# A nanobody against a Streptomyces peptidoglycan-binding domain

The target is a peptidoglycan-binding domain-containing protein from Streptomyces.

Target sequence: MLDSNDHRYSRATALWQLFLQAQGYYDGSIDCDFGPQTTAATAAFQRDFHLEDDGSAGPATLSVADDFLGDEGNNRDIGVYGQVAWIEIFRRVNGVYYGWINGAWRSASYTSSAGCA

Starting nanobody, numbered sequentially along the chain: QVQLVESGGGSVQAGGSLRLSCAASGTDERIYLAGWFRQAPGKEREGVAALYVPHDITYYADSVKGRFTVSLDNAKNTVYLQMNSLKPEDTALYYCAASTKPSRRHLRPNSYDYWGQGTQVTVSA

Structure prediction before any mutation:
């Protein structure tokens, strides 16, 4: 669960912002802050898939988003089907997810916002 | 390669019904989008109805909402378009389309990689 109350300031939020940006819902900085702009982008994604548009990235929302991720077959690189193109902005190494956050590969974290804008 | 074969087109009087079928074959890749498009002479191809397959979510153009229903029979790998209360302005060449990629733009032709040959629907006044 990610929203303005749950893991608001985290690199997990940054990975979600990267996904929303790839889909064209979010044009803000990758600031790891689940603020009003990220909340609105989340709700817009939810509406396009007929989900409850509460702006909270819960299990149902993340399950739809997962459809857009693709494994490159090398046990590391994960691409995203974006608005117009396939974009390789995620990785998974030994069960840990990484995103291309502000010029570097940074691990997901529910408690750290290091590396954020 | 996904191959799509439409059937069920024909002529009908206004107020009538038709059911279009689209049989898919030729791949073991997952289908994420299945959609119906139409094109009248001199007009651009437009989205009519679409199905986001993994979550069984349907989308309709405003002009057909409440009259048309898109559905999928997984056992037959076949997508249907039930068209009720047909109007002369529904006259067009109807295309089935599919994508093996997800997209948030369900009624846009550019979201679809595979297309059928089209089947003519003619609705007389």
């Amino acid at each position: 669960m990610l929203d303005s109350n749950d893991h608001r300031y985290s690199r997990a939020t940054a990975l979600w912002q990267l996904f929303l940006q790839a889909q064209g819902y979010y044009d803000g900085s990758i600031d790891c802050d689940f603020g009003p702009q990220t909340t609105a982008a989340t709700a817009a994604f939810q509406r396009d898939f007929h989900l409850e548009d509460d702006g909270s990235a819960g299990p149902a929302t993340l399950s739809v988003a997962d459809d857009f991720l693709g494994d490159e077959g090398n046990n590391r690189d994960i691409g995203v089907y974006g608005q117009v193109a396939w974009i390789e902005i995620f990785r998974r190494v030994n069960g840990v997810y990484y995103g291309w956050i502000n010029g570097a590969w940074r691990s997901a974290s529910y408690t750290s916002s290091a590396g954020c804008a | 390669q996904v191959q799509l074969v439409e059937s069920g087109g024909g002529s009908v009087q206004a107020g009538g019904s038709l059911r279009l079928s689209c049989a898919a074959s030729g791949t073991d890749e997952r289908i994420y989008l299945a959609g119906w498009f139409r094109q009248a002479p001199g007009k651009e191809r437009e989205g009519v109805a679409a199905l986001y397959v993994p979550h069984d979510i349907t989308y309709y153009a405003d002009s057909v909402k409440g009259r048309f229903t898109v559905s999928l029979d997984n056992a037959k790998n076949t997508v249907y378009l039930q068209m009720n209360s047909l109007k002369p302005e529904d006259t067009a060449l109807y295309y089935c389309a599919a994508s093996t990629k997800p997209s948030r733009r369900h009624l846009r032709p550019n979201s679809y990689d595979y297309w059928g040959q089209g089947t003519q629907v003619t609705v007389s006044a």

All structures and binding effects here are computed predictions, not measurements.

## Along the binder's CDR3

Taking S99A, K101R, R108A and S111I together, is the prediction a gain, a loss or a wash? A wash. Binder positions 99, 108 and 111 make no lasting contact before or after, and R101 rests against target Y81 just as the lysine does. With the charge at 101 preserved and nothing new engaged, the starting design remains the incumbent.

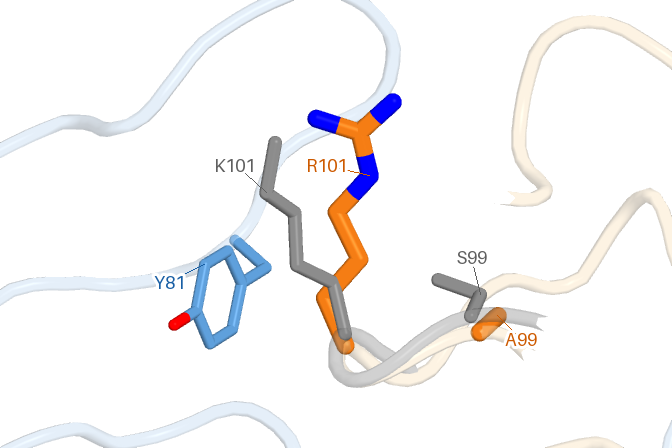
K101R and S99A near target Y81, with old side chains in gray, new ones in orange and target residues in blue. Only one of the repeated predictions is pictured each time, with dashes for its possible hydrogen bonds; only those that persist from model to model count as bonds in the text.

If Y52R, P102V, S103G and R104Q are made, is the predicted binder stronger or weaker? Much weaker, and the model cannot place it reliably. In the incumbent, Y52 lies against target F49 and D67 and hydrogen-bonds to D67, P102 meets target F68 and Y81, and R104 forms a salt bridge with target D48. This step alters them all and probably loosens CDR3 by trading away a proline and adding a glycine. No single replacement can be blamed.

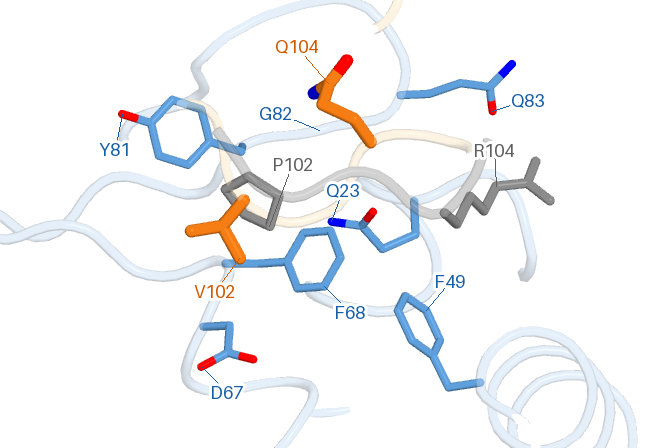
R104Q and P102V, with the variant laid onto the earlier design's pose, near target Q23, F49, F68 and Y81.

Assume L33A, S99A, K101R and H106Q are introduced. Is binding predicted to drop? No, it is predicted to rise sharply, and this variant becomes the incumbent. R101 stays against target Y81 and now hydrogen-bonds to the backbone of target G82, a role that suits arginine's long, donor-rich side chain. Q106 only grazes target F49, where histidine sat more closely, and R104 loses its salt bridge to target D48. Binder positions 33 and 99 make no lasting contact.

S99A and K101R were also part of the first step's wash, so L33A or H106Q may help the loop settle, though the contacts do not establish this.

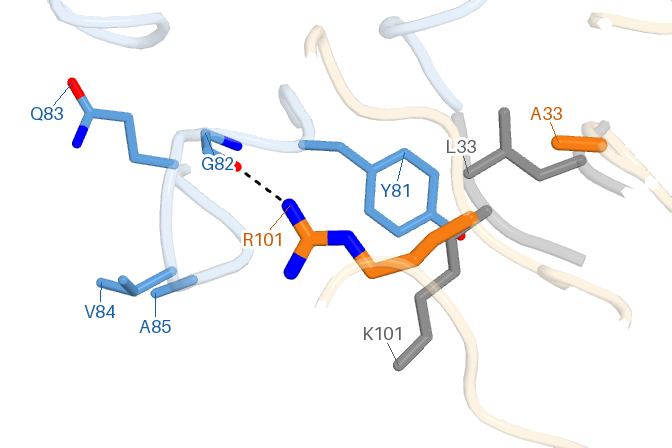
K101R and L33A, with target Y81, G82, Q83, V84 and A85.

## Around the target's D48, F49 and D67

Do H55D, R104H and R105A make this a weaker binder in the prediction? Yes, far weaker. The binder's H55 lies against target S63 and V64 and hydrogen-bonds to target D67, whereas aspartate brings a negative charge close to that acid. H104 touches target Y25, D48 and F49 but lacks arginine's hydrogen bond to the backbone of target Q23. A105 gives up the salt bridge that R105 makes with target D48. Adding an acid and removing two arginines plausibly suits this acidic surface poorly.

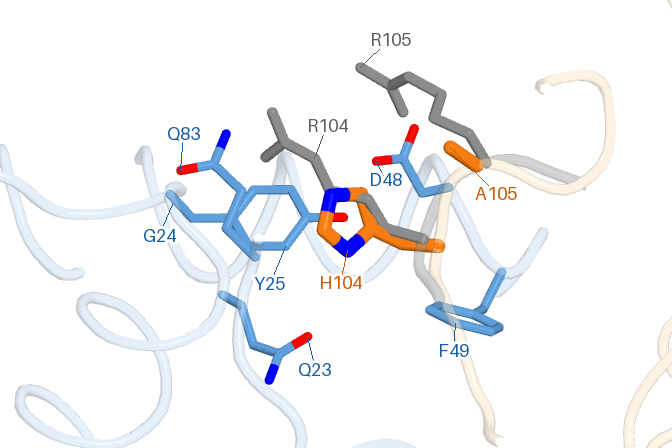
R104H and R105A beside target Q23, Y25, D48 and F49.

Is the variant with Y52F, H55R and R104Y predicted to be better, worse or tied? Far worse, with no dependable binding arrangement. Phenylalanine keeps the ring at binder position 52 but lacks the hydroxyl for bonding to target D67. Arginine at 55 might seem a natural partner for that acid, yet it is longer than histidine and may fit badly beside target S63 and V64. The arginine that bonds to target Q23 is also gone, so the cause stays open.

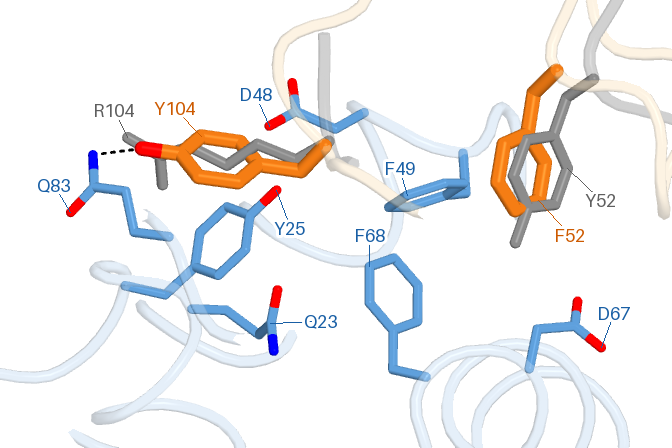
R104Y and Y52F among target Q23, Y25, F49 and D67.

Does Y52N improve predicted recognition of the target? No, it worsens greatly. Asparagine barely reaches target F49 and D67, and the hydrogen bond to D67 disappears. Elsewhere in the binder, P102 gains contact with target D67 while R101 loses its bond to target G82. This lone replacement suggests that a polar group is not enough at 52, and that tyrosine's ring supplies both surface and reach.

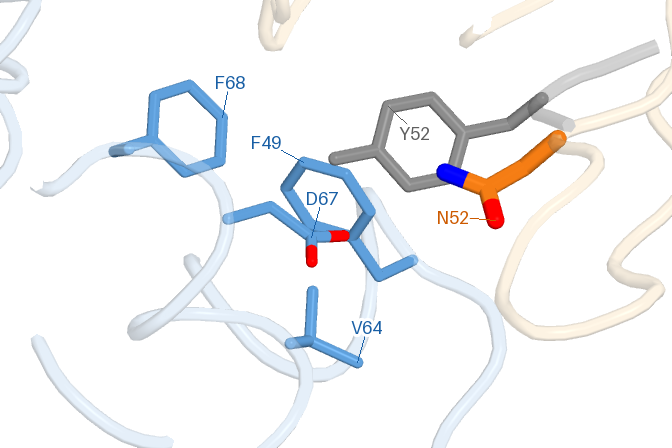
Y52N with target F49, V64, D67 and F68.

What is predicted for Y32K, Y59K, R101L and R104K: gain, loss or wash? A large loss, leaving the binder's position uncertain. The incumbent's Y32 only brushes target D67, but its Y59 lies against target H50 and bonds to the backbone of target D48. Leucine at 101 cannot make arginine's side-chain bond to target G82, and lysine at 104 keeps the charge without the flat, branched tip. Extra positive charge does not appear to compensate for these specific interactions.

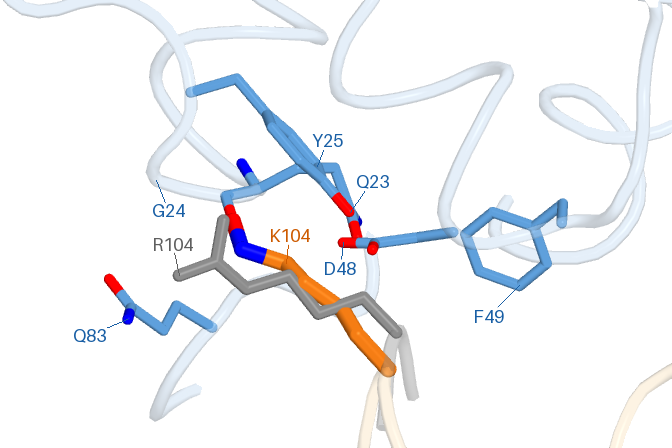
R104K near target Q23, G24, Y25 and D48.

## CDR3 and the target's F68 and Y81–V84 loop

With P102L, would you expect a stronger or weaker binder? The prediction is much weaker. Leucine still meets target F68 and Y81, but the neighboring binder residue R101 loses both its contact with Y81 and its bond to target G82. Proline restricts the backbone, so it probably holds R101 in position in a way that another nonpolar residue does not.

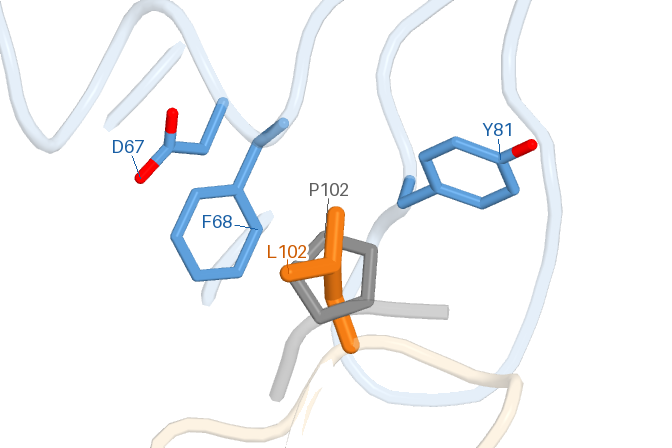
P102L beside target D67, F68 and Y81.

Suppose Y32T, S103L and R104L go in. Does predicted binding fall? Yes, it falls. T32 loses the faint contact with target D67, and L103, like serine, only skims target F49 and F68. L104 spreads against target Q23, Y25, F49, F68 and Q83, but the bond to the Q23 backbone is gone, as is the one from R101 to target G82. The broader nonpolar contact seems not to repay the lost hydrogen bonds.

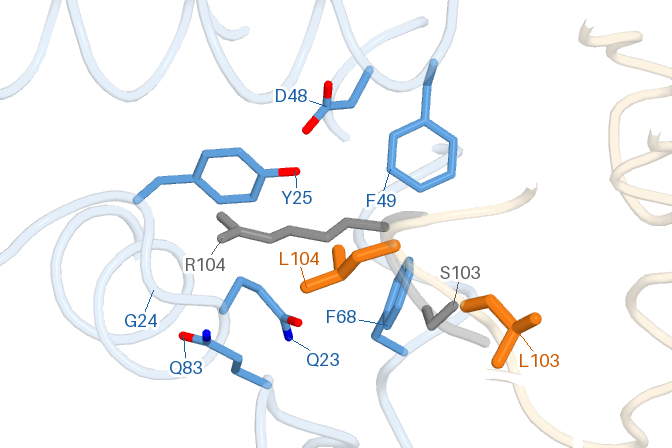
R104L and S103L amid target Q23, Y25, F49, F68 and Q83.

Might S103Y weaken the modelled binding? No, it strengthens it, and the variant becomes the incumbent. Tyrosine keeps serine's light contact with target F49 and F68 and extends to target Q83, while the binder's R105 settles against target D48. The gain belongs to this one replacement, although such faint contacts explain it only partly. The larger ring may help seat the loop.

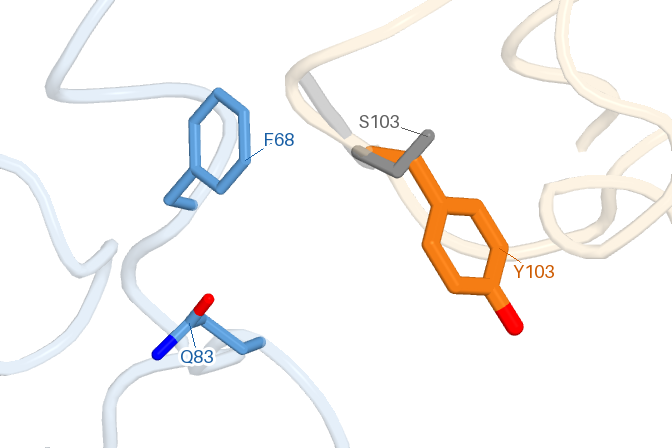
S103Y with target F68 and Q83.

Better, worse or tie: what is the prediction for N110F? A tie. Asparagine makes no lasting contact, whereas phenylalanine rests on the nonpolar side chain of target V84. Meanwhile the binder's R105 loses its close fit against target D48, which may offset that contact. The incumbent stays.

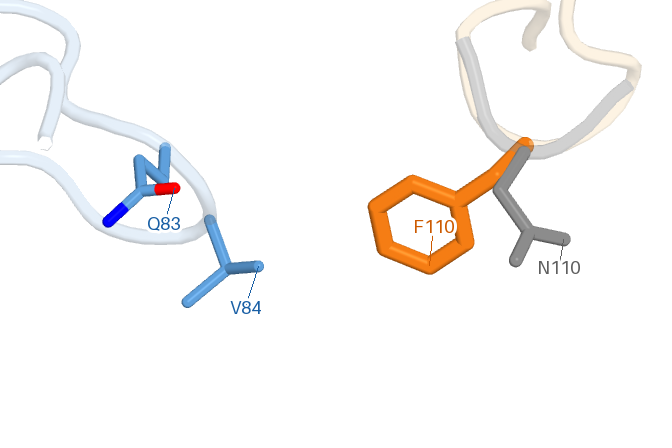
N110F near target Q83 and V84.

Do R105Y, N110F and S111P confer better predicted recognition? Yes, and all three are carried into the new incumbent. Y105 gives up the salt bridge and only brushes target D48, F110 lightly touches target Q83 and V84, and P111 makes no lasting contact. The new interactions lie elsewhere in the binder: R30 forms a salt bridge with target D67, R101 adds a bond to the backbone of target V84, and Y103 sits more firmly against target Q83.

Since N110F alone ties, the gain seems to need R105Y, S111P or both, perhaps through the shape of the loop.

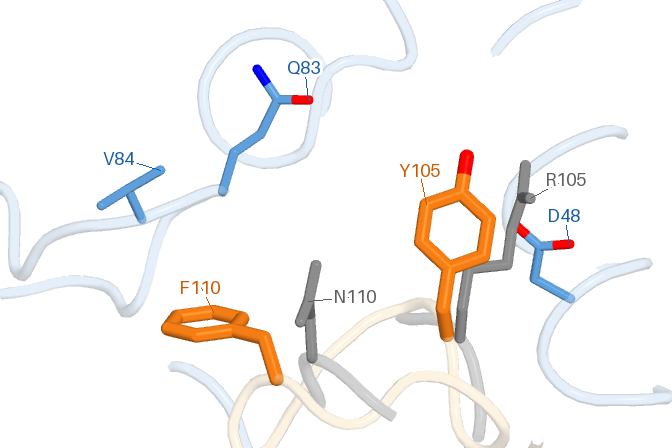
R105Y and N110F with target D48, Q83 and V84.

## CDR2 and CDR3 across the target's F49 and F68

Are P102L, Y103N and R104V predicted to be a gain, a loss or a wash? A large loss, with no trustworthy placement on the target. The incumbent's R104 now bonds to the backbone of target Q23 and G24, bonds to and lies against target Y25, and again forms a salt bridge with target D48. Valine can supply none of that polar chemistry. The step also removes the ring against target Q83 and repeats P102L, which is costly by itself.

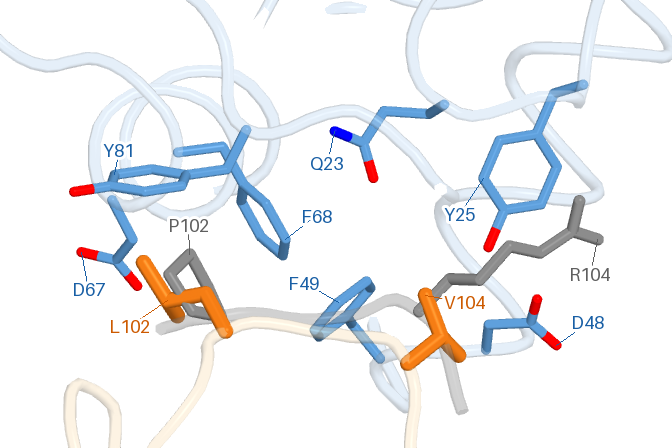
R104V and P102L near target Y25, D48, F68 and Y81.

If H55M, P102I, R104Y and Q106F are made, is modelled binding stronger or weaker? Far weaker, and the complex is again uncertain. Methionine cannot reproduce histidine's bond to target D67, isoleucine lacks proline's rigidity, and tyrosine cannot form a salt bridge with target D48. Phenylalanine at 106 could in principle stack with target F49, which glutamine only grazes, but this variant offers no evidence that it does.

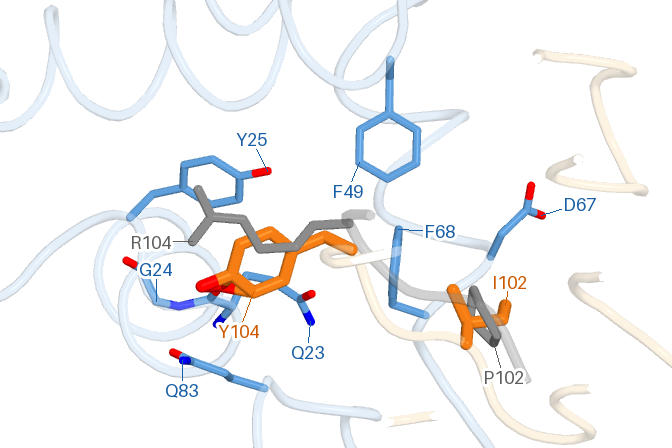
R104Y and P102I among target Q23, Y25, F49 and F68.

Assume Y52W, P54V, Y103F and F110Y are introduced. Is binding predicted to drop? Yes, steeply, and no convincing complex emerges. Tryptophan is bulkier than the binder's Y52 and lacks its hydroxyl, while valine replaces a proline that sits against target D67. The replacements at 103 and 110 only remove or add a hydroxyl near target Q83. The CDR2 pair is the likelier cause, though this step does not isolate it.

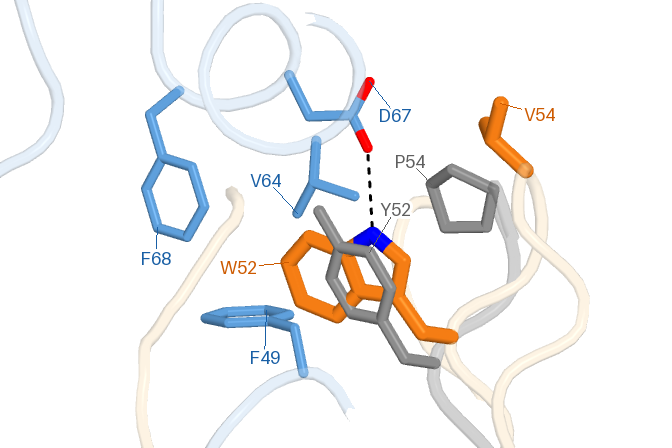
Y52W and P54V beside target F49, V64, D67 and F68.

## The whole interface

Which design is best overall? The incumbent carrying L33A, S99A, K101R, S103Y, R105Y, H106Q, N110F and S111P. It is predicted to bind far better than the start, with a confidently modelled interface.

Its sequence: QVQLVESGGGSVQAGGSLRLSCAASGTDERIYAAGWFRQAPGKEREGVAALYVPHDITYYADSVKGRFTVSLDNAKNTVYLQMNSLKPEDTALYYCAAATRPYRYQLRPFPYDYWGQGTQVTVSA

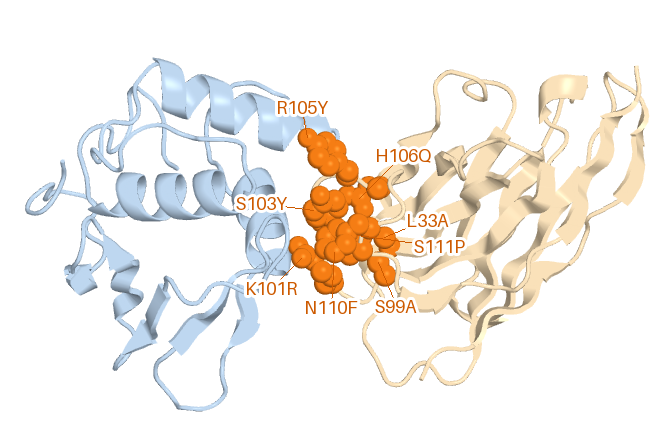
The final complex, with the target in pale blue, the binder in pale orange and side chains that differ from the start as orange spheres.

What does this target want from a binder? In CDR2, the predictions favor tyrosine at 52, spanning target F49 and D67, and neutral, hydrogen-bonding histidine at 55. The binder's P54 and R30 also engage target D67, while its I57, T58 and Y59 cover the target's D48–H50 stretch. Of these, only 52 is tested alone.

In CDR3, they favor arginine at 101 for the backbone of target G82 and V84, rigid proline at 102 against target F68 and Y81, and tyrosine at 103 against target Q83. Arginine at 104 serves target Q23–Y25 and D48. Every variant that replaces it fares worse, though always alongside other replacements.

The predictions argue against shrinking the binder's Y52, replacing its P102, placing an acid beside target D67, or trading the hydrogen bonds of its R101 and R104 for nonpolar bulk.